# Nanobody substitutions against a Rhabditomorpha SAM domain-containing protein

An arginine, set in a helix between a leucine and a histidine, was the landmark of this site, offering both a charged tip and a long aliphatic stem. It belonged to a SAM domain-containing protein from Rhabditomorpha, and the binder was a nanobody (VHH). All structures and binding effects described here were predicted by computation, and none was measured.

Target sequence: MTSAQEVFHTTVSHRPICFWTASDVDDWLRRRRPKLALKYSLYFLRHNVTGRVLVDITDGDLEEIGISSYDERQDLLLEIRKEKLYSDLDELSKLKSQNLRE

Starting nanobody: EVQLVESGGGVVQPGGSLRLSCAASGFTSNFYFMYWYRQAAGIERELIAYIDNNGRADYVDSVKGRFTISRDNSENTMYLQMNSLRAEDTGLYYCARLDLEGPGTILTDYAPIHWGQGTLVTVSS

Predicted structure:
């Protein structure tokens, strides 16, 4: 990722998102969207939003946990999709490195 | 029975300092987040800071650099050091605690939030 981002994207942990605990999700949100994290940390945690929940979370789910602002829900969904994309690209890069060594 | 008790509120001049405490008792979980909220007259309760299970704290912009949250797990107590106080910081300050439950499930678990009774901070000249 030499030119796509000013700052290197670093996943919250080196684990796939589906293995993140609720605390890992909170740490990720604090890193990516600190103002939304401050506003909604309690909501995510009280509903036990783990990585398994996060990867498939919908607009309706976000509204159900208490995020009433449509713009904030869409912003969160975009951030989730971006993180999944980076995670998938990271996994592909590992496979590409393995193939080059063979 | 679980309980959170805030203390340390009072009247202070602008530019002054106060240290709030939130003493927790009766809790059994080792995995929890703690929060400070404040409520000014006529306004909804607002989050100002929180501290995660690993001791990492975050703050809203209006208090960042002036307030410091910390916790002492040996005394089961969270603190909020408030410096450079302003009139707009006047309000009732609440601590809150959320215990983390076991492995996640899809939106079927709901953890109760525990609140203290609040401690009043008044900043006036």
């Amino acid at each position: 990722m030499t030119s796509a981002q000013e700052v290197f994207h670093t996943t919250v942990s080196h684990r796939p998102i589906c293995f993140w605990t609720a605390s890992d999700v909170d740490d990720w949100l604090r890193r990516r969207r600190p103002k939304l994290a401050l506003k909604y940390s309690l909501y995510f945690l009280r509903h036990n939003v783990t990585g398994r929940v996060l990867v498939d979370i919908t607009d309706g789910d976000l509204e159900e946990i208490g995020i009433s602002s449509y713009d904030e829900r869409q912003d969160l969904l975009l951030e989730i999709r971006k993180e999944k994309l980076y995670s998938d690209l990271d996994e592909l890069s590992k496979l590409k490195s393995q193939n080059l060594r063979e | 029975e679980v309980q959170l008790v805030e203390s340390g509120g009072g009247v202070v001049q602008p530019g002054g300092s106060l240290r709030l405490s939130c003493a927790a008792s009766g809790f059994t979980s080792n995995f929890y987040f703690m929060y400070w909220y404040r409520q000014a007259a006529g306004i909804e309760r607002e989050l100002i800071a929180y501290i995660d299970n690993n001791g990492r704290a975050d703050y809203v912009d209006s208090v960042k650099g002036r307030f410091t949250i910390s916790r002492d797990n040996s005394e089961n107590t969270m603190y909020l050091q408030m410096n450079s106080l302003r009139a707009e910081d006047t309000g009732l300050y609440y601590c809150a605690r959320l215990d983390l439950e076991g492995p996640g499930t899809i939106l079927t678990d709901y953890a109760p939030i525990h609140w203290g009774q609040g401690t009043l901070v008044t900043v006036s000249s």

Residues were numbered sequentially along each chain, without an antibody numbering scheme. Each trial was made from, and compared with, the parent sequence, meaning the best design up to that point.

## Trial 1: Y35H and A57M

The binder's Tyr35 (CDR1) became histidine and its Ala57 (CDR2) methionine. The starting design had no reliable placement on the target, so none of its residues had known contacts. For predicted binding, the pair was harmful. The variant could not be placed either, and neither substitution could be blamed individually.

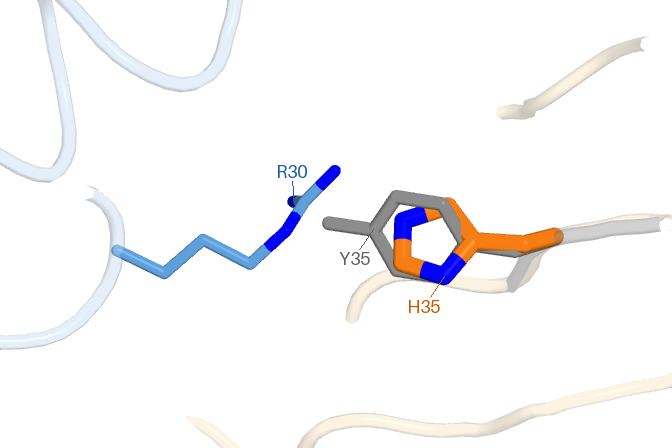
Y35H near target Arg30, with the old binder laid onto the new pose, the old side chain in gray, the new one in orange and target residues in blue. Dashes in these pictures mark polar contacts in a single prediction; only those that persist from model to model count as bonds in the text.

## Trial 2: A57Q

The binder's small Ala57 gave way to a longer, polar glutamine. Computed affinity turned out lower. The binding geometry stayed uncertain, leaving no contacts to explain why.

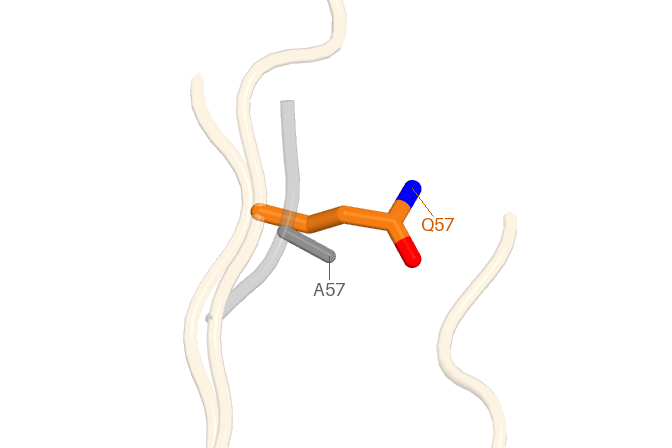
A57Q, with the old binder laid onto the new pose and no target residue close enough to draw.

## Trial 3: Y35M

Flexible methionine replaced the binder's Tyr35. All told, the variant was predicted to bind more weakly. No dependable pose emerged, so a need for the ring or its hydroxyl was only a possibility.

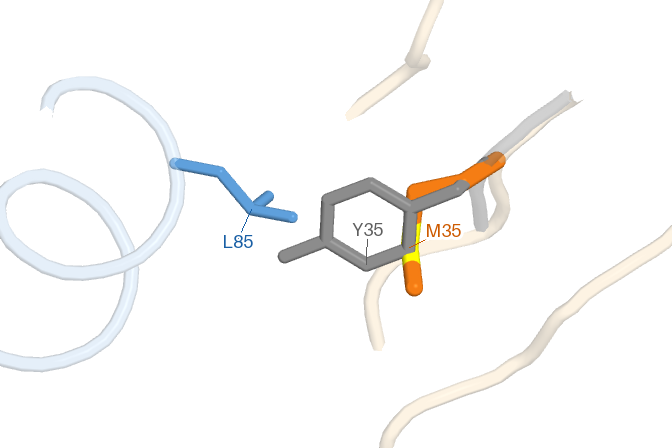
Y35M near target Leu85, with the old binder superposed on the new pose.

## Trial 4: Y50F

The binder's Tyr50 (CDR2) lost its hydroxyl. This made the nanobody a worse binder in the prediction. The hydroxyl may have served in a hydrogen bond, but the complex was too uncertain to identify a partner.

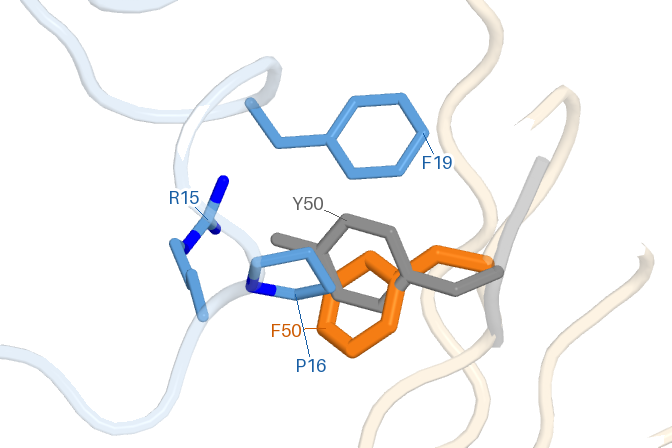
Y50F near target Arg15, Pro16 and Phe19, with the old binder laid onto the new pose.

## Trial 5: R56E

Glutamate reversed the charge of the binder's Arg56 (CDR2). For modelled binding, the substitution was harmful. Without a trustworthy pose, losing arginine could not be distinguished from adding an acid.

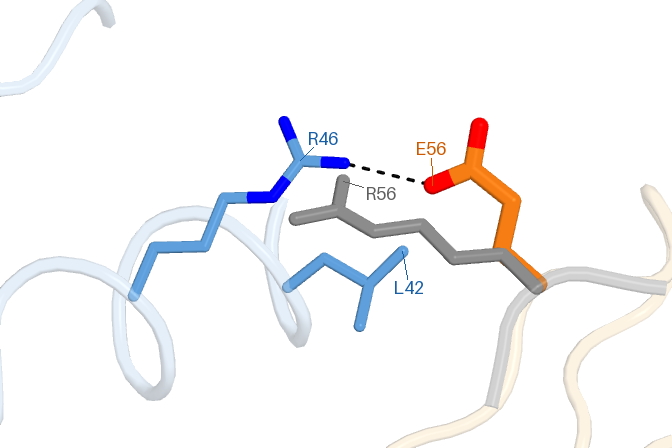
R56E near target Leu42 and Arg46, with the old binder superposed on the new pose.

## Trial 6: A57L

Hydrophobic leucine replaced the binder's Ala57. Predicted affinity came out lower, and the placement remained unclear. Since glutamine had also lost ground, side-chain size was a likelier problem than polarity.

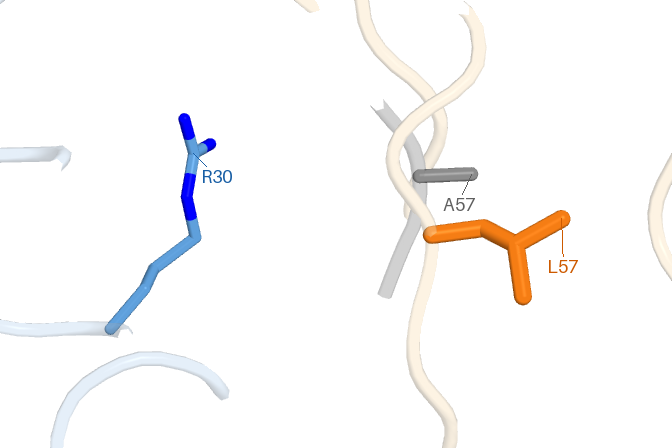
A57L beside target Arg30.

## Trial 7: L98W

The binder's Leu98 (CDR3) was enlarged to tryptophan. Overall, the variant was expected to bind more weakly. The indole may have been too bulky, although there was no reliable structure to check.

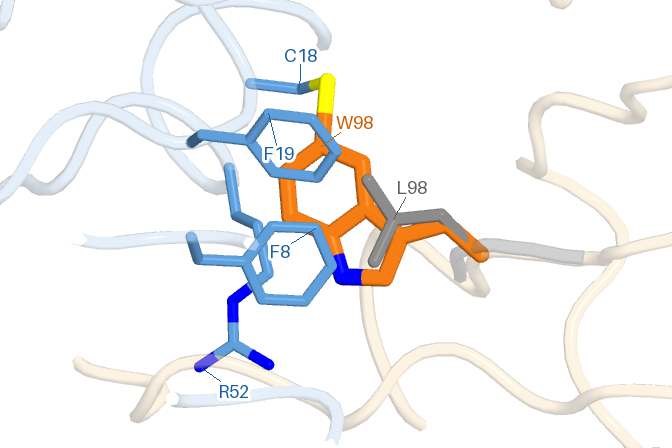
L98W near target Phe8, Cys18, Phe19 and Arg52, with the old binder laid onto the new pose.

## Trial 8: A111F

Phenylalanine replaced the binder's Ala111 (CDR3). Predicted binding was left about the same, and the starting design remained the parent sequence. This variant could be placed, with Phe111 making a main-chain hydrogen bond to the backbone of target Arg46 and resting against Asn48. The contacts did not explain why no gain followed.

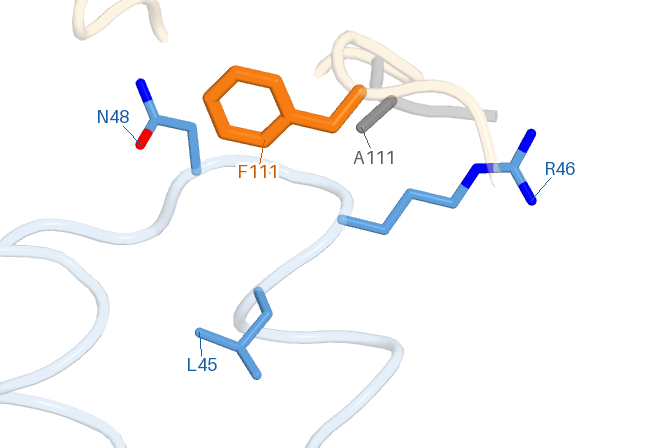
A111F with target Leu45, Arg46 and Asn48.

## Trial 9: D58S

The binder's Asp58 (CDR2), whose contacts were unknown, became a small, neutral serine. For predicted binding, this was highly beneficial, and the variant became the parent sequence.

Ser58 hydrogen-bonded to target Arg30. Aspartate could in principle pair with arginine too, so that bond alone seemed an incomplete explanation. Removing a carboxylate may have made it easier to bury this position near the target's hydrophobic Leu38.

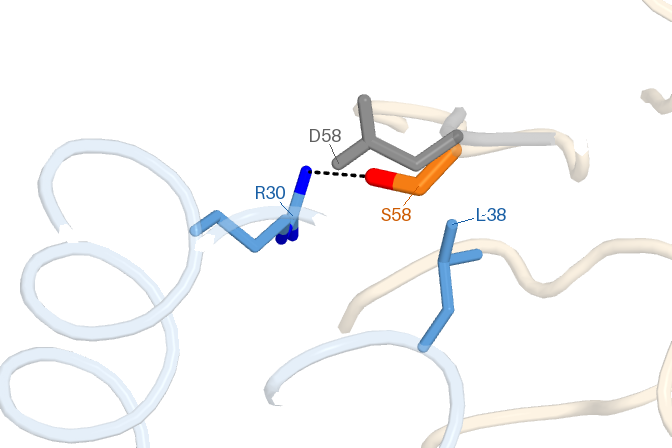
D58S with target Arg30 and Leu38.

## Trial 10: Y110P

Proline replaced the binder's Tyr110 (CDR3), which had lain against target Arg46 and His47. Computed affinity turned out higher, and Y110P was carried forward.

Pro110 kept both contacts. The binder's Ala111 gained packing and a backbone hydrogen bond with target Arg46, and binder Glu101 reached target Asn48, while binder Leu100 left target Leu45. Proline restricts backbone rotation, so it probably favored a loop shape that fitted around Arg46.

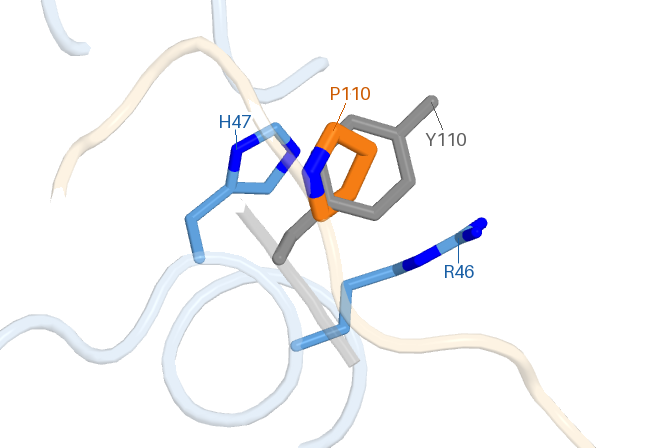
Y110P with target Arg46 and His47.

## Trial 11: I106R and A111S

In CDR3, Ile106 became arginine and Ala111 serine. Ile106 had only grazed target His47, whereas Ala111 had packed against target Arg46 and bonded to it through the main chain. All told, the variant was predicted to bind more strongly, and both substitutions entered the parent sequence.

Ser111 kept the main-chain bonds and exchanged the packing for a side-chain hydrogen bond to the backbone of target Arg46. Arg106 merely brushed target Asn48 and Val53. Binder Leu100 regained target Leu45, and binder Leu107 lost a backbone hydrogen bond to target His47. The serine hydroxyl, which phenylalanine had lacked, was a plausible source of the gain, but neither substitution was tested alone.

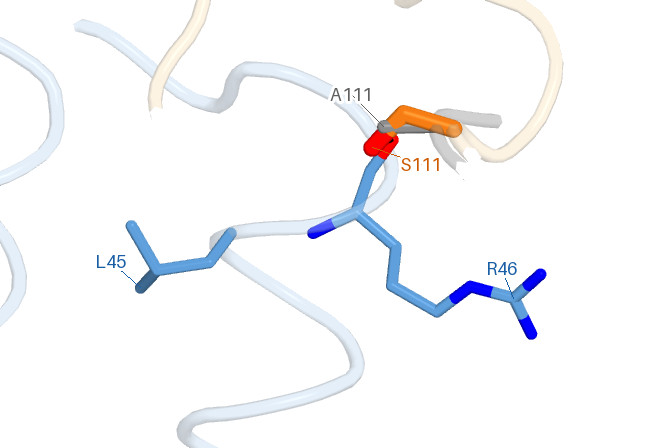
A111S with target Leu45 and Arg46.

## Trial 12: L100Y

Tyrosine replaced the binder's Leu100 (CDR3), which had rested on target Leu45. The nanobody was modelled to bind about as well as before, and the substitution was not kept. Tyr100 touched both Leu45 and Ser23 of the target, but binder Asn53 lost its hydrogen bond to Ser23. The two changes may have cancelled.

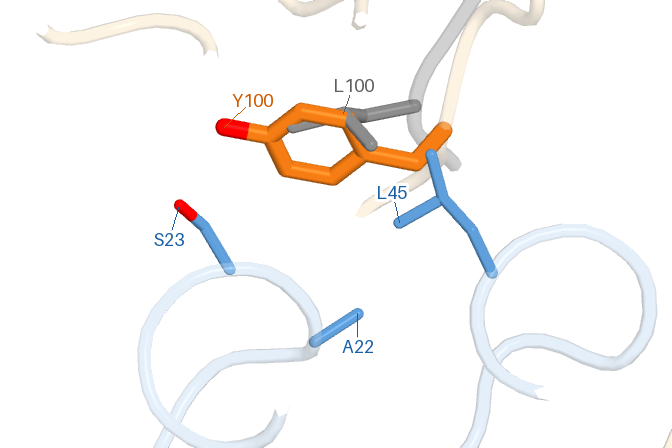
L100Y with target Ala22, Ser23 and Leu45.

## Trial 13: Y35V

Valine replaced the binder's Tyr35, which in the parent sequence hydrogen-bonded to target Ser41 and packed against Leu42. For predicted binding, the substitution was very harmful.

Val35 made no consistent target contact. Binder Phe33 lost target Ser23 and Asp26, and framework Leu47 lost target Leu38. New contacts from binder Tyr50, Asp52 and Arg56 to target Leu45, Ser23 and Asp24, respectively, did not compensate. The position probably needed a ring carrying a far-reaching hydroxyl, which would also fit the earlier histidine and methionine results.

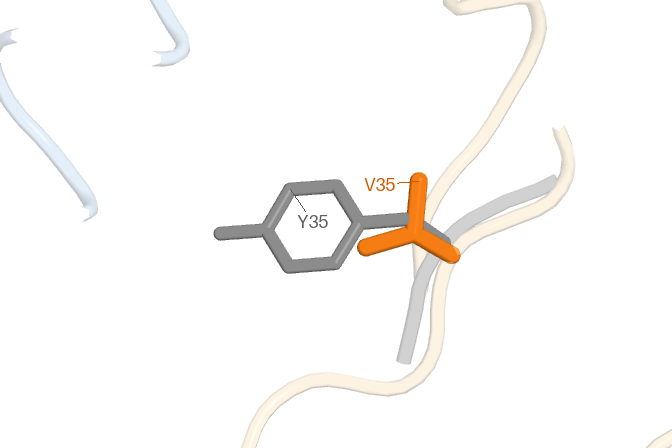
Y35V, with the old binder laid onto the new pose and no target residue near enough to show.

## Trial 14: Y35I and L98Y

The binder's Tyr35, partner of target Ser41 and Leu42, became isoleucine. Its Leu98, nestled against target Leu42, Leu45 and Arg46, became tyrosine. Predicted affinity came out far lower.

The variant could no longer be placed reliably. Isoleucine could not supply the hydrogen bond, and tyrosine at 98 may have crowded the helix, as tryptophan might have before it. Their shares of the loss could not be separated.

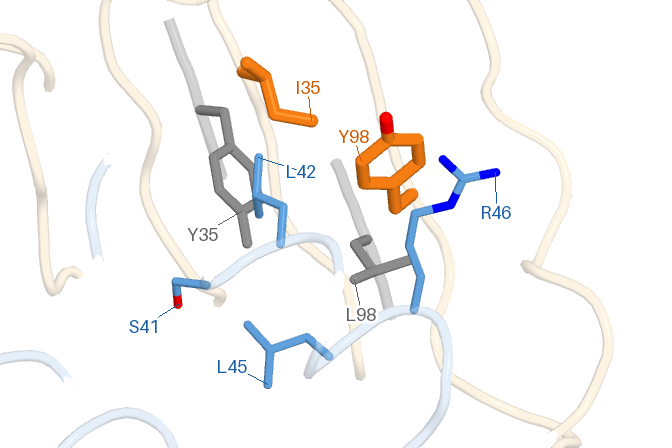
Y35I and L98Y with target Ser41, Leu42, Leu45 and Arg46.

## Trial 15: L98I and L107K

Two CDR3 leucines changed: Leu98, against target Leu42, Leu45 and Arg46, became isoleucine, and Leu107, against target Val53, Asp61 and Ile65, became lysine. Taken together, the variant was expected to bind much more weakly.

No credible pose remained. Lysine may have brought charge into a largely hydrophobic patch despite the nearby Asp61, or isoleucine's branching may have spoiled the fit at 98.

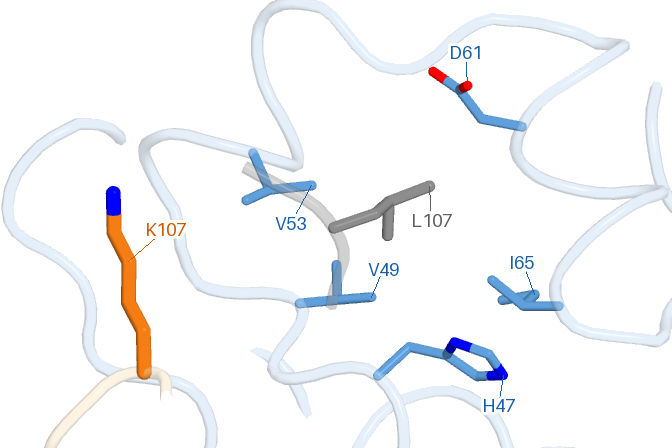
L107K with target His47, Val49, Val53, Asp61 and Ile65, the variant laid onto the earlier design's pose.

## Trial 16: I113E

Glutamate replaced the binder's Ile113 (CDR3), which had packed against target Leu42 and Arg46. This made predicted binding far worse. The pose became uncertain, so no salt bridge to Arg46 could be established. This spot probably called for nonpolar cover over the leucine and the arginine's stem.

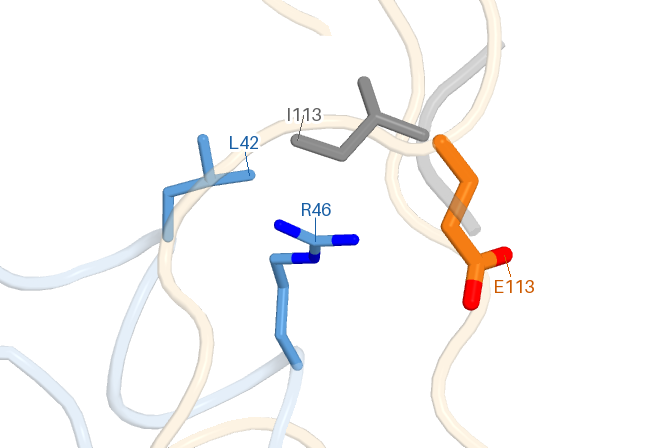
I113E with target Leu42 and Arg46, the variant laid onto the earlier design's pose.

## Trial 17: R56W

Tryptophan replaced the binder's Arg56, which had made only glancing contact with target Asp27 and Arg30. For computed binding, the substitution was severely harmful.

The Trp56 backbone hydrogen-bonded to target Arg30, but the nanobody shifted. Binder Phe33 and Asn53 lost target Ser23, and binder Tyr35 lost its bond to target Ser41. Since glutamate had also fared worse, a positive charge near the target's aspartates may have helped, and the indole's bulk may have added to the loss.

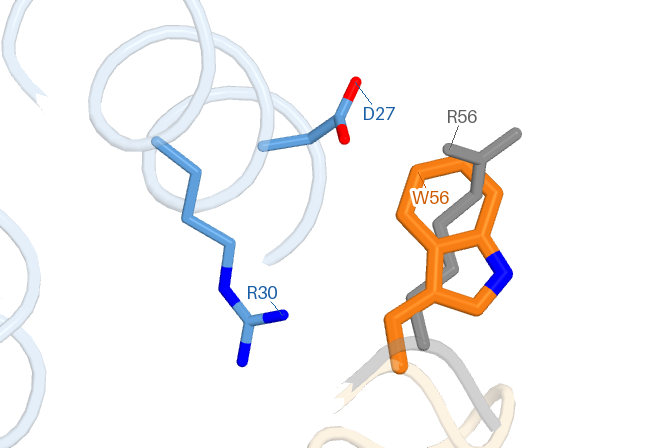
R56W with target Asp27 and Arg30.

## Trial 18: L107Y

Tyrosine replaced the binder's Leu107, which had sat against target Val53, Asp61 and Ile65. Modelled affinity turned out lower.

Tyr107 kept those partners and added target His47, while binder Tyr50 and Arg56 gained contacts with target Arg30. These additions did not explain the decline. The patch may simply have suited leucine's compact, nonpolar shape.

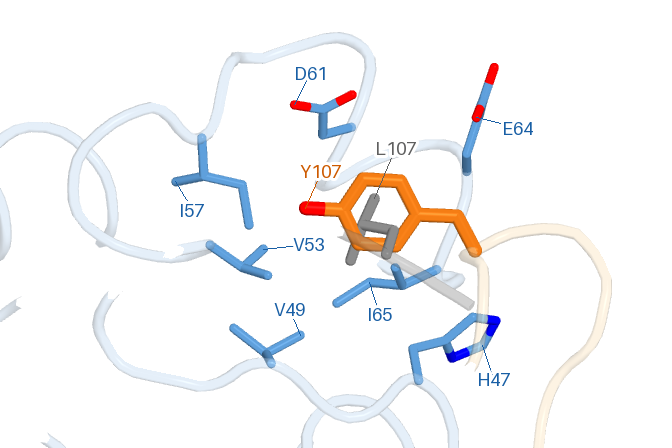
L107Y with surrounding target residues, including His47, Val53, Asp61 and Ile65.

## The design with D58S, I106R, Y110P and A111S

The best design came from trial 11 and was predicted to bind far better than the start, with a confidently modelled interface.

Final sequence: EVQLVESGGGVVQPGGSLRLSCAASGFTSNFYFMYWYRQAAGIERELIAYIDNNGRASYVDSVKGRFTISRDNSENTMYLQMNSLRAEDTGLYYCARLDLEGPGTRLTDPSPIHWGQGTLVTVSS

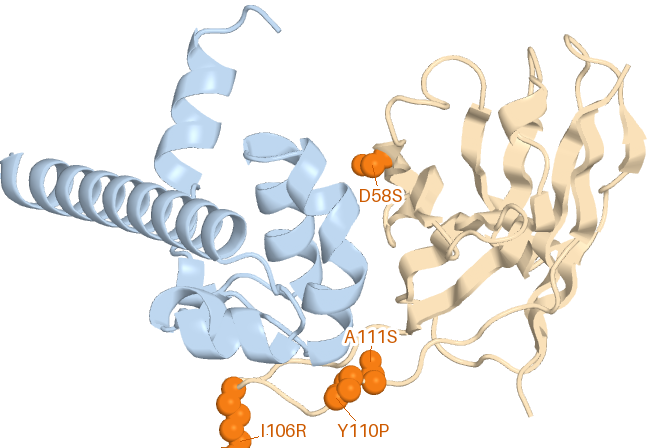
The whole final complex, with the target in pale blue, the binder in pale orange and side chains that differ from the start as orange spheres.

## What the predictions favored

Around target Leu42, Leu45 and Arg46, the predictions favored aliphatic side chains at binder positions 98 and 113, with tyrosine at 35 to bond to target Ser41. Leucine at binder 107 suited the patch at target Val53 and Ile65, while position 100 accepted leucine or tyrosine. CDR3 held the backbone of target Arg46 and His47 through Ser111 and Thr108, with proline preferred at 110. Serine at 111 was supported only in combination with arginine at 106.

In CDR2, the favored residues were a small, neutral serine at 58, which in the final model packed against target Leu38, alanine at 57 and arginine at 56. Binder Tyr50 hydrogen-bonded to target Asp26, and binder Asp52 formed a salt bridge with target Arg30 despite lying near the like-charged Asp26.

The predictions argued against acids at binder positions 56, 58 and 113, larger side chains at 57, aromatic rings at 56, 98 and 107, and giving up the tyrosine at 35 or 50.